Point mutations in a minibinder against a Paramecium T20D4.11-like domain

The target is a T20D4.11-like domain-containing protein from Paramecium.

Target sequence: MDLSAINSNFKNFLEEVGSYYSVVDDQEVQILRKKQDECYKNFLDVHLEYTKCVQQIDDKYSDLNKTFKFKTEKAAKSYKSCLQHKKVEECHERTWKHLHENMKQYISLLRRIDTQTIKY

Starting binder sequence: MSERERSRERFDELRERALDLVDEAIRNSEGVTADEAVRAINEIIEEAARANPDPEYDSLFDSLKRQVRVAGDNSTGFILRDIFDRLFGGN

Predicted complex (target, then binder):
Amino acid sequence: MDLSAINSNFKNFLEEVGSYYSVVDDQEVQILRKKQDECYKNFLDVHLEYTKCVQQIDDKYSDLNKTFKFKTEKAAKSYKSCLQHKKVEECHERTWKHLHENMKQYISLLRRIDTQTIKY
Amino acid sequence: MSERERSRERFDELRERALDLVDEAIRNSEGVTADEAVRAINEIIEEAARANPDPEYDSLFDSLKRQVRVAGDNSTGFILRDIFDRLFGGN
Repeated sequence: MDLSAINSNFKNFLEEVGSYYSVVDDQEVQILRKKQDECYKNFLDVHLEYTKCVQQIDDKYSDLNKTFKFKTEKAAKSYKSCLQHKKVEECHERTWKHLHENMKQYISLLRRIDTQTIKY
Repeated sequence: MSERERSRERFDELRERALDLVDEAIRNSEGVTADEAVRAINEIIEEAARANPDPEYDSLFDSLKRQVRVAGDNSTGFILRDIFDRLFGGN
């Protein structure tokens, strides 16, 4: 196995993944900030209710992110193992599919936070 | 202007500034770790909290620090970089 070729192909692979990464970060910023701003506007004069509102959003976000992180790490571990036994092109395609599916699922779940009524 | 109104105005400005800074750090995560970004922003929040002795705001300052920490810890750019660096950056 040629480690130099693997490193070059891996760098190109990560750059392609990075182009989809910006979409996920944009969605995170938009949704999280929007929901936090709603908490502030709705509970401006009731500090306890404001902090509860924000914590519920942060908790839901963190729970979804934990799953995304776990699946991303699992895909990365599987990619590393794949390179020991299979061709680089096959490992790239398989891992890309998993990362892309994970990103789509994560975005979909984030959008549910955006549409949910905040309960206190 | 009463002291209560001044405290609220200072918190409003701090909140806007802190959230803008974390949004910018998320969008420009290359070259900066999540811990570095969160630490810098939390230092700004802690300085403002020391300057505002109104105890009614203690929970709001704490909540804002948690918001910044959550955003930093869960940014997908920081997560992706951390995972792959750990698995492939052992040189």

All structures and outcomes described here are computed predictions, and none has been confirmed by experiment.

(1) The first variant changes binder phenylalanine 88 to tryptophan. The phenylalanine, in helix 4, rests against target Phe10, Tyr79 and Lys80. The calculation is indifferent, and the starting design is retained. Tryptophan keeps these partners, reaches target Ile6 and forms a hydrogen bond with target Asn7. The site appears to have room for a larger ring without rewarding it.

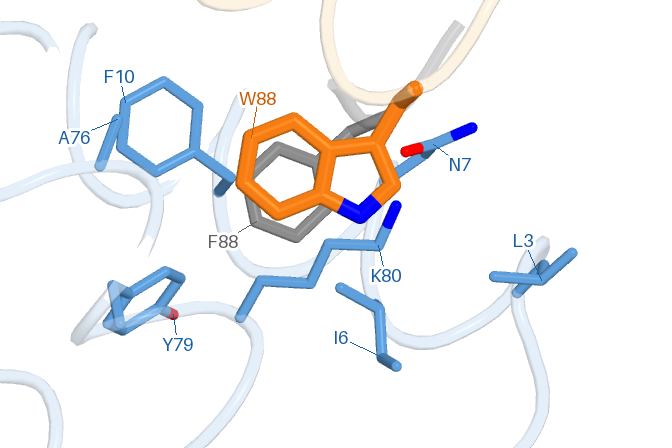
Phenylalanine 88 to tryptophan, with the old side chain in gray, the new one in orange and target residues, including Asn7, Phe10 and Tyr79, in blue. Here and below, any dashes link polar atoms that lie close in one sampled model; the text goes by what most predictions agree on, which may be fewer bonds.

(2) In binder helix 1, the mutation of isoleucine 26 to lysine replaces a side chain that lies against target Asp25. The variant is neither favored nor disfavored and is not kept. Lysine forms a salt bridge with target Glu28 and a hydrogen bond with target Tyr61, which may only repay the lost packing and the cost of drawing a charge out of water.

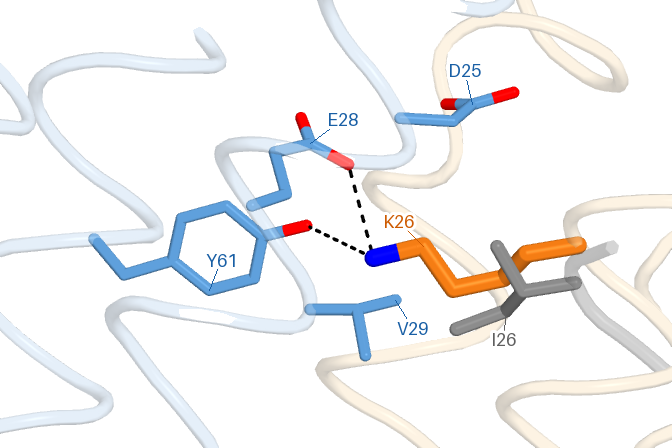
Isoleucine 26 to lysine, beside target Asp25, Glu28, Val29 and Tyr61.

(3) Binder helix 3 meets target His47 and Tyr50 through Leu60. Changing leucine 60 to proline is disfavored by the calculation, so leucine stays. Proline touches the same target residues, which suggests that the cost lies in the backbone: lacking an amide hydrogen, it may distort this stretch of helix.

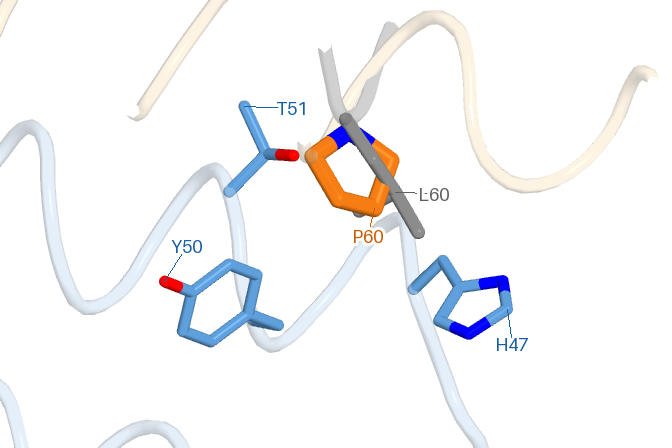
Leucine 60 to proline, with target His47, Tyr50 and Thr51.

(4) A turn earlier in the same helix, this variant changes tyrosine 57 to histidine. The tyrosine ring leans on target His47. The calculation disfavors the mutation, and it is dropped. The new histidine holds no consistent contact with the target, perhaps because its smaller, more polar ring cannot cover the same surface.

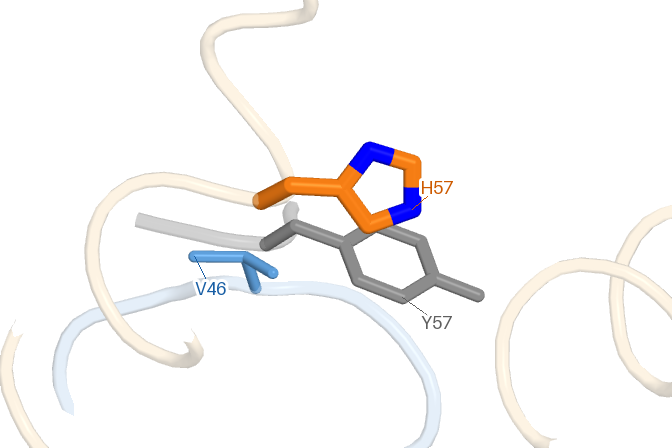
Tyrosine 57 to histidine near target Val46, with the old binder laid onto the new pose.

(5) The mutation of leucine 19 to glutamate alters a residue of binder helix 1 that lies along target Arg33. It is strongly disfavored and is discarded. The variant has no reliably predicted placement on the target, so its contacts cannot be read. Although an acid might seem suited to an arginine, binder Glu16, Asp20 and Asp23 already surround that residue, and a further negative charge may repel them.

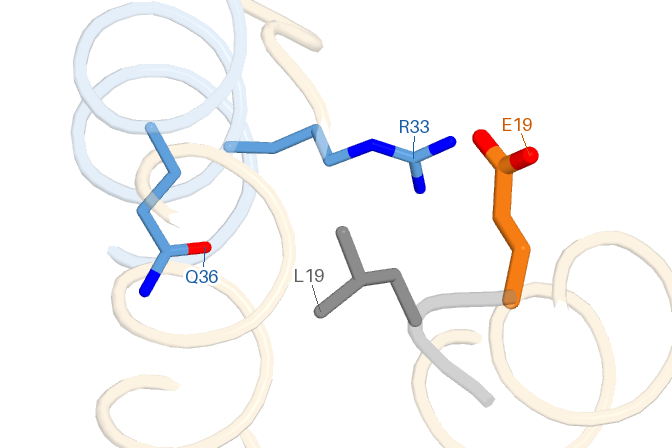
Leucine 19 to glutamate near target Arg33 and Gln36, with the variant laid onto the earlier design's pose.

(6) In binder helix 3, Gln67 touches target Gln36 and Val54 and forms a hydrogen bond with target Tyr50. The calculation strongly disfavors changing glutamine 67 to methionine, and glutamine remains. The resulting complex is too uncertain for contacts to be assigned. Methionine is similar in length but has no amide, so the polar link to the tyrosine hydroxyl is plausibly what this position needs.

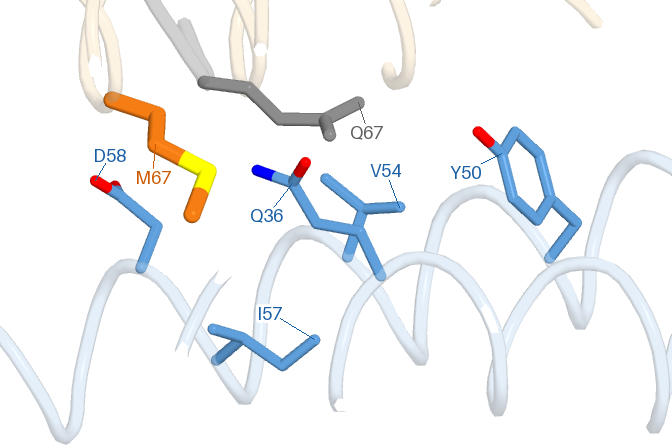
Glutamine 67 to methionine, among target residues including Gln36, Tyr50 and Val54.

(7) This variant changes binder leucine 19 to proline, again removing the side chain that lies along target Arg33. It comes out level with the starting design, which is retained. Proline only grazes target Arg33 and Gln36, and binder Glu16 and Asp23 lose their salt bridges to that arginine, while binder Phe11 reaches target Tyr50. The contacts do not readily explain this tolerance. It does suggest that glutamate was penalized here for its charge more than for the loss of leucine.

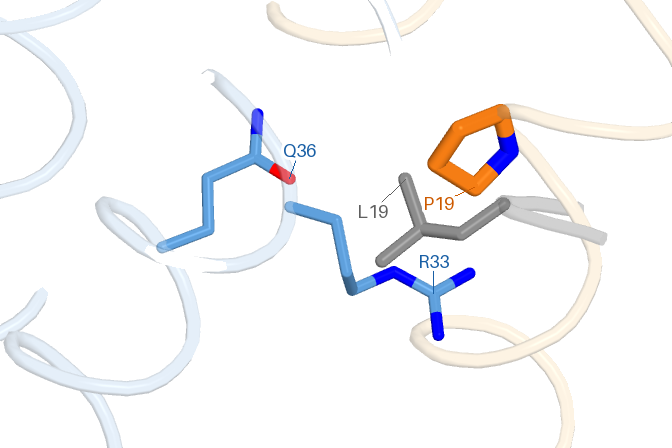
Leucine 19 to proline, facing target Arg33 and Gln36.

(8) Changing binder tyrosine 57 to glutamine puts a flexible amide in place of the ring that meets target His47. This is disfavored by the calculation and is not kept. Like histidine, glutamine finds no lasting partner on the target. Together these variants suggest that the broad ring of tyrosine supplies something a smaller polar group cannot.

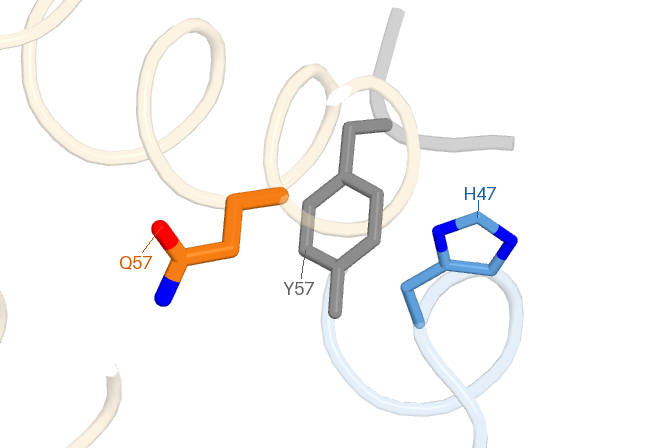
Tyrosine 57 to glutamine, with target His47.

(9) The mutation of alanine 71 to arginine falls in binder helix 3, where the alanine makes no regular contact with the target. The calculation favors it, and the variant becomes the best design so far. Arginine lies against target Arg33 and forms a hydrogen bond with target Gln36. Its reach and hydrogen bonding apparently outweigh both the closeness of like charges and the loss of contact between binder Tyr57 and target His47.

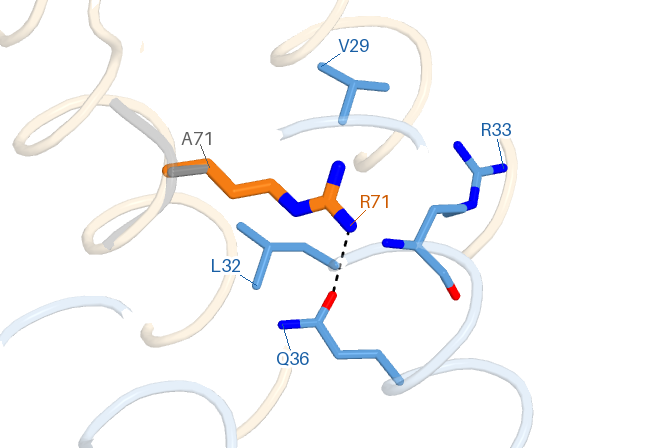
Alanine 71 to arginine, with target Val29, Leu32, Arg33 and Gln36.

(10) With Arg71 carried forward, this variant changes binder valine 70 to histidine. The valine sits against target Asp58 and Tyr61. The mutation is disfavored, and valine stays. Histidine keeps only the tyrosine contact, and nearby binder Asn74 loses its hydrogen bond to target Ser62. A compact branched side chain probably fits this spot better than a polar ring.

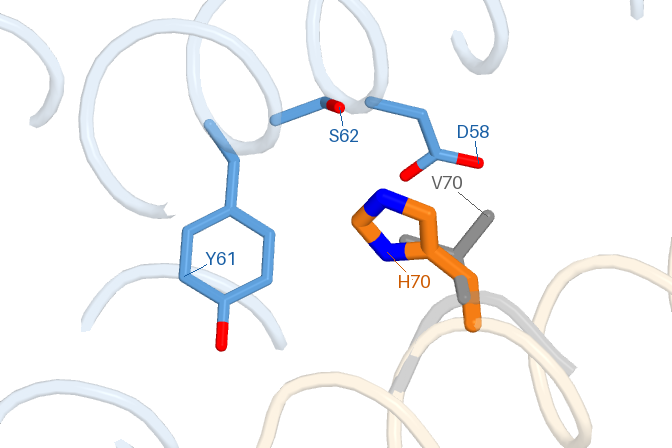
Valine 70 to histidine, beside target Asp58, Tyr61 and Ser62.

(11) Changing binder arginine 71 to glutamate reverses the charge of the residue that contacts target Arg33 and Gln36. The calculation strongly disfavors the reversal, so arginine is retained. Glutamate makes a salt bridge with target Arg33 but has no hydrogen bond to Gln36. Binder Glu16 also loses its own bridge to that arginine, and binder Arg15 its bond to the target backbone. The added acid may compete with an existing polar network instead of extending it.

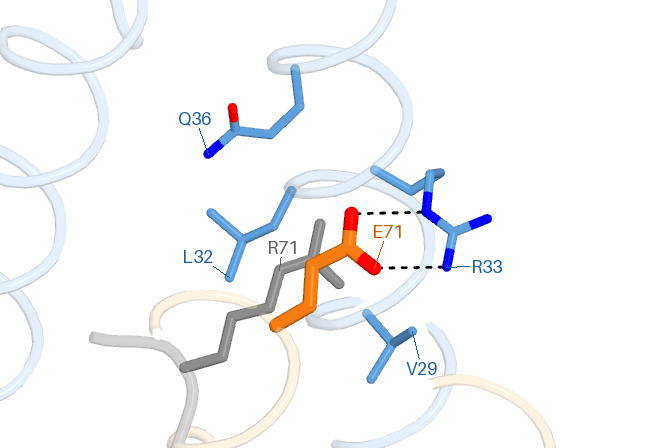
Arginine 71 to glutamate, with target Val29, Leu32, Arg33 and Gln36.

(12) In binder helix 4, Arg86 forms a salt bridge with target Glu73. The mutation of arginine 86 to glycine makes no appreciable difference to the calculation and is not adopted. Glycine has no persistent target contact, so the bridge seems dispensable, as ion pairs exposed to water often are.

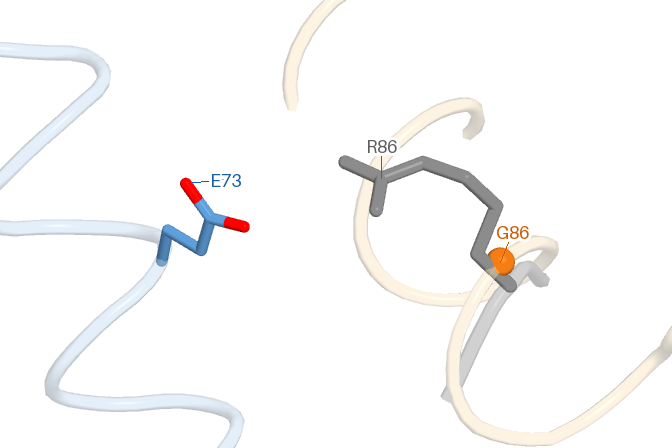
Arginine 86 to glycine, opposite target Glu73.

(13) At the start of binder helix 4, this variant changes threonine 76 to alanine. In the best design so far, the threonine touches target Val24, Glu28 and Phe68, with hydrogen bonds from its side chain to Glu28 and from its backbone to Asp25 and Glu28. The mutation is strongly favored by the calculation and is carried forward. Alanine keeps the backbone bonds and nestles among target Tyr21, Val24 and Phe68. Farther away, binder Arg15, Tyr57 and Arg71 gain contacts with target Tyr50, His47 and Leu32, respectively. A methyl group probably suits this largely nonpolar recess better than a branched alcohol, letting the whole binder settle.

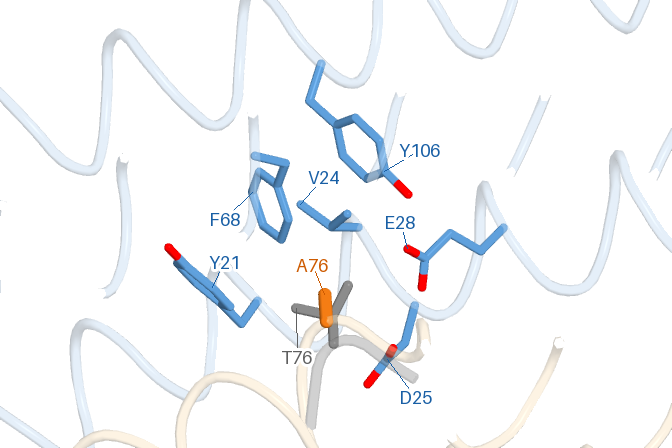
Threonine 76 to alanine, among target residues including Tyr21, Val24, Asp25, Glu28 and Phe68.

(14) At the end of binder helix 3, Asn74 lies against target Tyr61 and Asn65, bonds to both through its backbone and forms a side-chain hydrogen bond with target Ser62. Changing asparagine 74 to tyrosine is strongly disfavored, and asparagine remains. Only the backbone bonds survive, and binder Ala76 loses touch with target Tyr21 and Val24. The bulky ring may lift the neighboring helix out of its recess.

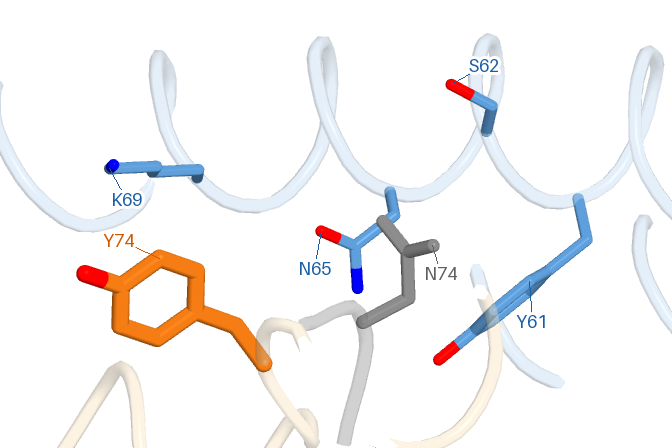
Asparagine 74 to tyrosine, with target Tyr61, Ser62, Asn65 and Lys69.

(15) The mutation of arginine 27 to tyrosine replaces a residue of binder helix 1 that forms a salt bridge with target Asp26 and touches target Val29. The calculation has no clear preference, and arginine stays. Tyrosine rests on both partners and offers a hydrogen bond to the aspartate, apparently an even trade for the ion pair.

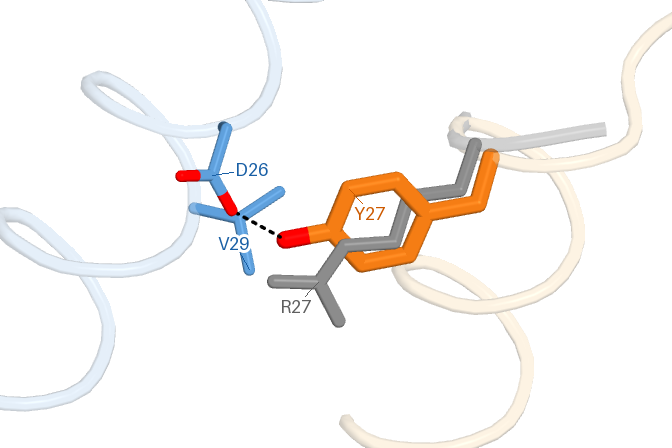
Arginine 27 to tyrosine, beside target Asp26 and Val29.

(16) A turn away, binder Asp23 touches target Val29 and pairs with the charge of target Arg33. The calculation strongly disfavors changing aspartate 23 to serine, and the variant is set aside. Serine keeps the valine contact but loses the salt bridge, while binder Leu19 and Arg15 lose packing against the target. Because the same bridge disappeared without penalty in variant 7, the cost may come from a wider loosening of helix 1.

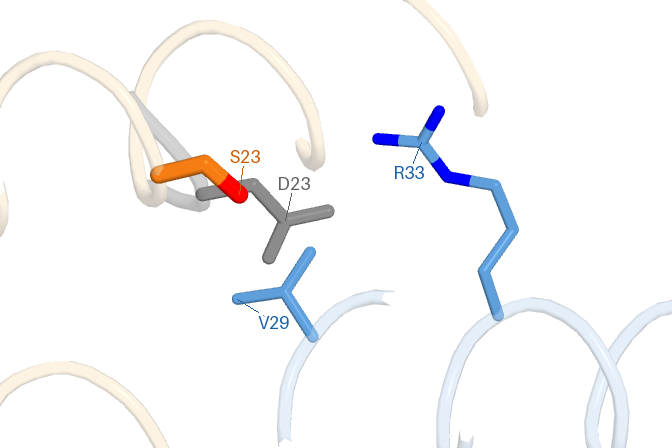
Aspartate 23 to serine, with target Val29 and Arg33.

(17) This variant changes aspartate 73 to phenylalanine in binder helix 3, where the aspartate only brushes target Asn65 and Lys69. It is disfavored by the calculation and is not kept. The ring finds no stable partner, and distant contacts shift: binder Gln67 loses its hydrogen bond to target Tyr50, and binder Phe11 moves from target Tyr40 to Leu44. The local contacts do not explain the result, which may reflect a change in how the binder sits.

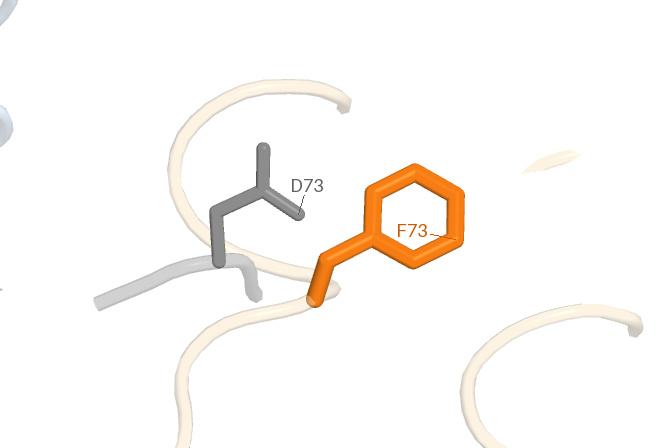
Aspartate 73 to phenylalanine, with no target residue near enough to be drawn.

(18) The mutation of binder leucine 60 to proline recurs, now alongside Arg71 and Ala76, with the leucine still resting on target His47 and Tyr50. The calculation again disfavors it, and leucine is retained. Proline keeps these partners and adds target Thr51, but binder Gln67 loses its hold on target Tyr50 and Val54. This is consistent with a distortion that spreads along helix 3.

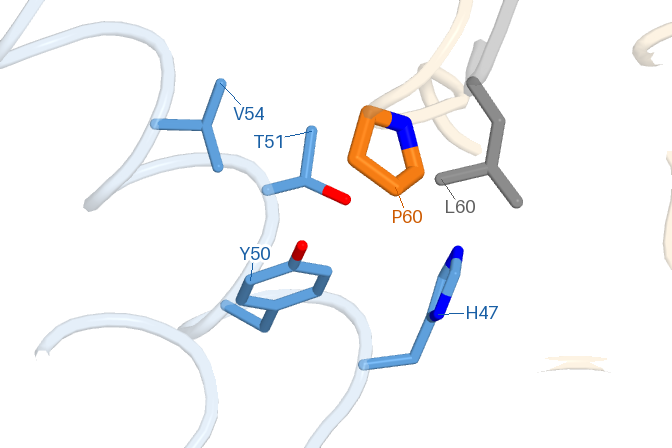
Leucine 60 to proline, with target His47, Tyr50, Thr51 and Val54.

(19) Early in binder helix 3, Glu56 forms a backbone hydrogen bond with target His47. Changing glutamate 56 to histidine is neither favored nor disfavored, so glutamate stays. The new residue preserves the bond and also lies against the target histidine. An interaction made through the backbone presumably depends little on which of these side chains is present.

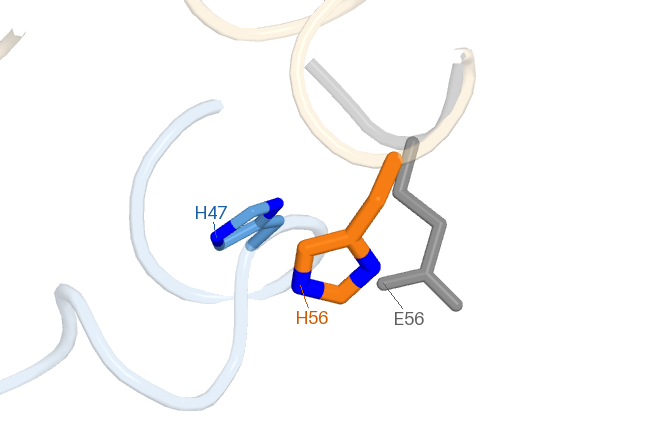
Glutamate 56 to histidine, beside target His47.

The best design overall is variant 13, which combines alanine 71 to arginine with threonine 76 to alanine. It is strongly favored over the starting design, and its interface is predicted with confidence.

Final binder sequence: MSERERSRERFDELRERALDLVDEAIRNSEGVTADEAVRAINEIIEEAARANPDPEYDSLFDSLKRQVRVRGDNSAGFILRDIFDRLFGGN

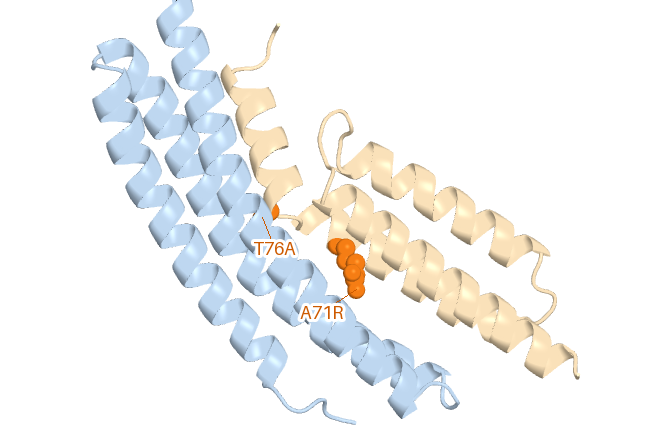
The whole final complex, with the target in pale blue, the binder in pale orange and the side chains that differ from the start as orange spheres.

The predictions favor a binder that fits closely where helix 3 turns into helix 4. They prefer a small nonpolar side chain at binder position 76, against target Tyr21, Val24 and Phe68, and a compact amide at 74, bonded to target Ser62. Along helix 3, they favor arginine at 71 to reach target Gln36, valine at 70, glutamine at 67 to bond with target Tyr50, and leucine at 60 and tyrosine at 57 to cover target His47. In helix 1, aspartate is preferred at 23, facing target Arg33. Binder positions 26, 27, 56, 86 and 88 tolerate the replacements tried, while other contact residues, such as binder Arg15 and Phe84, remain untested.

The predictions disfavor added acid at binder position 19 or 71, despite the nearby target arginine, as well as proline at 60 and the rings tried at 70, 73 and 74. A new salt bridge or a larger contact surface does not by itself improve predicted binding to this target, which appears to depend more on whether a side chain lets the surrounding helices stay seated.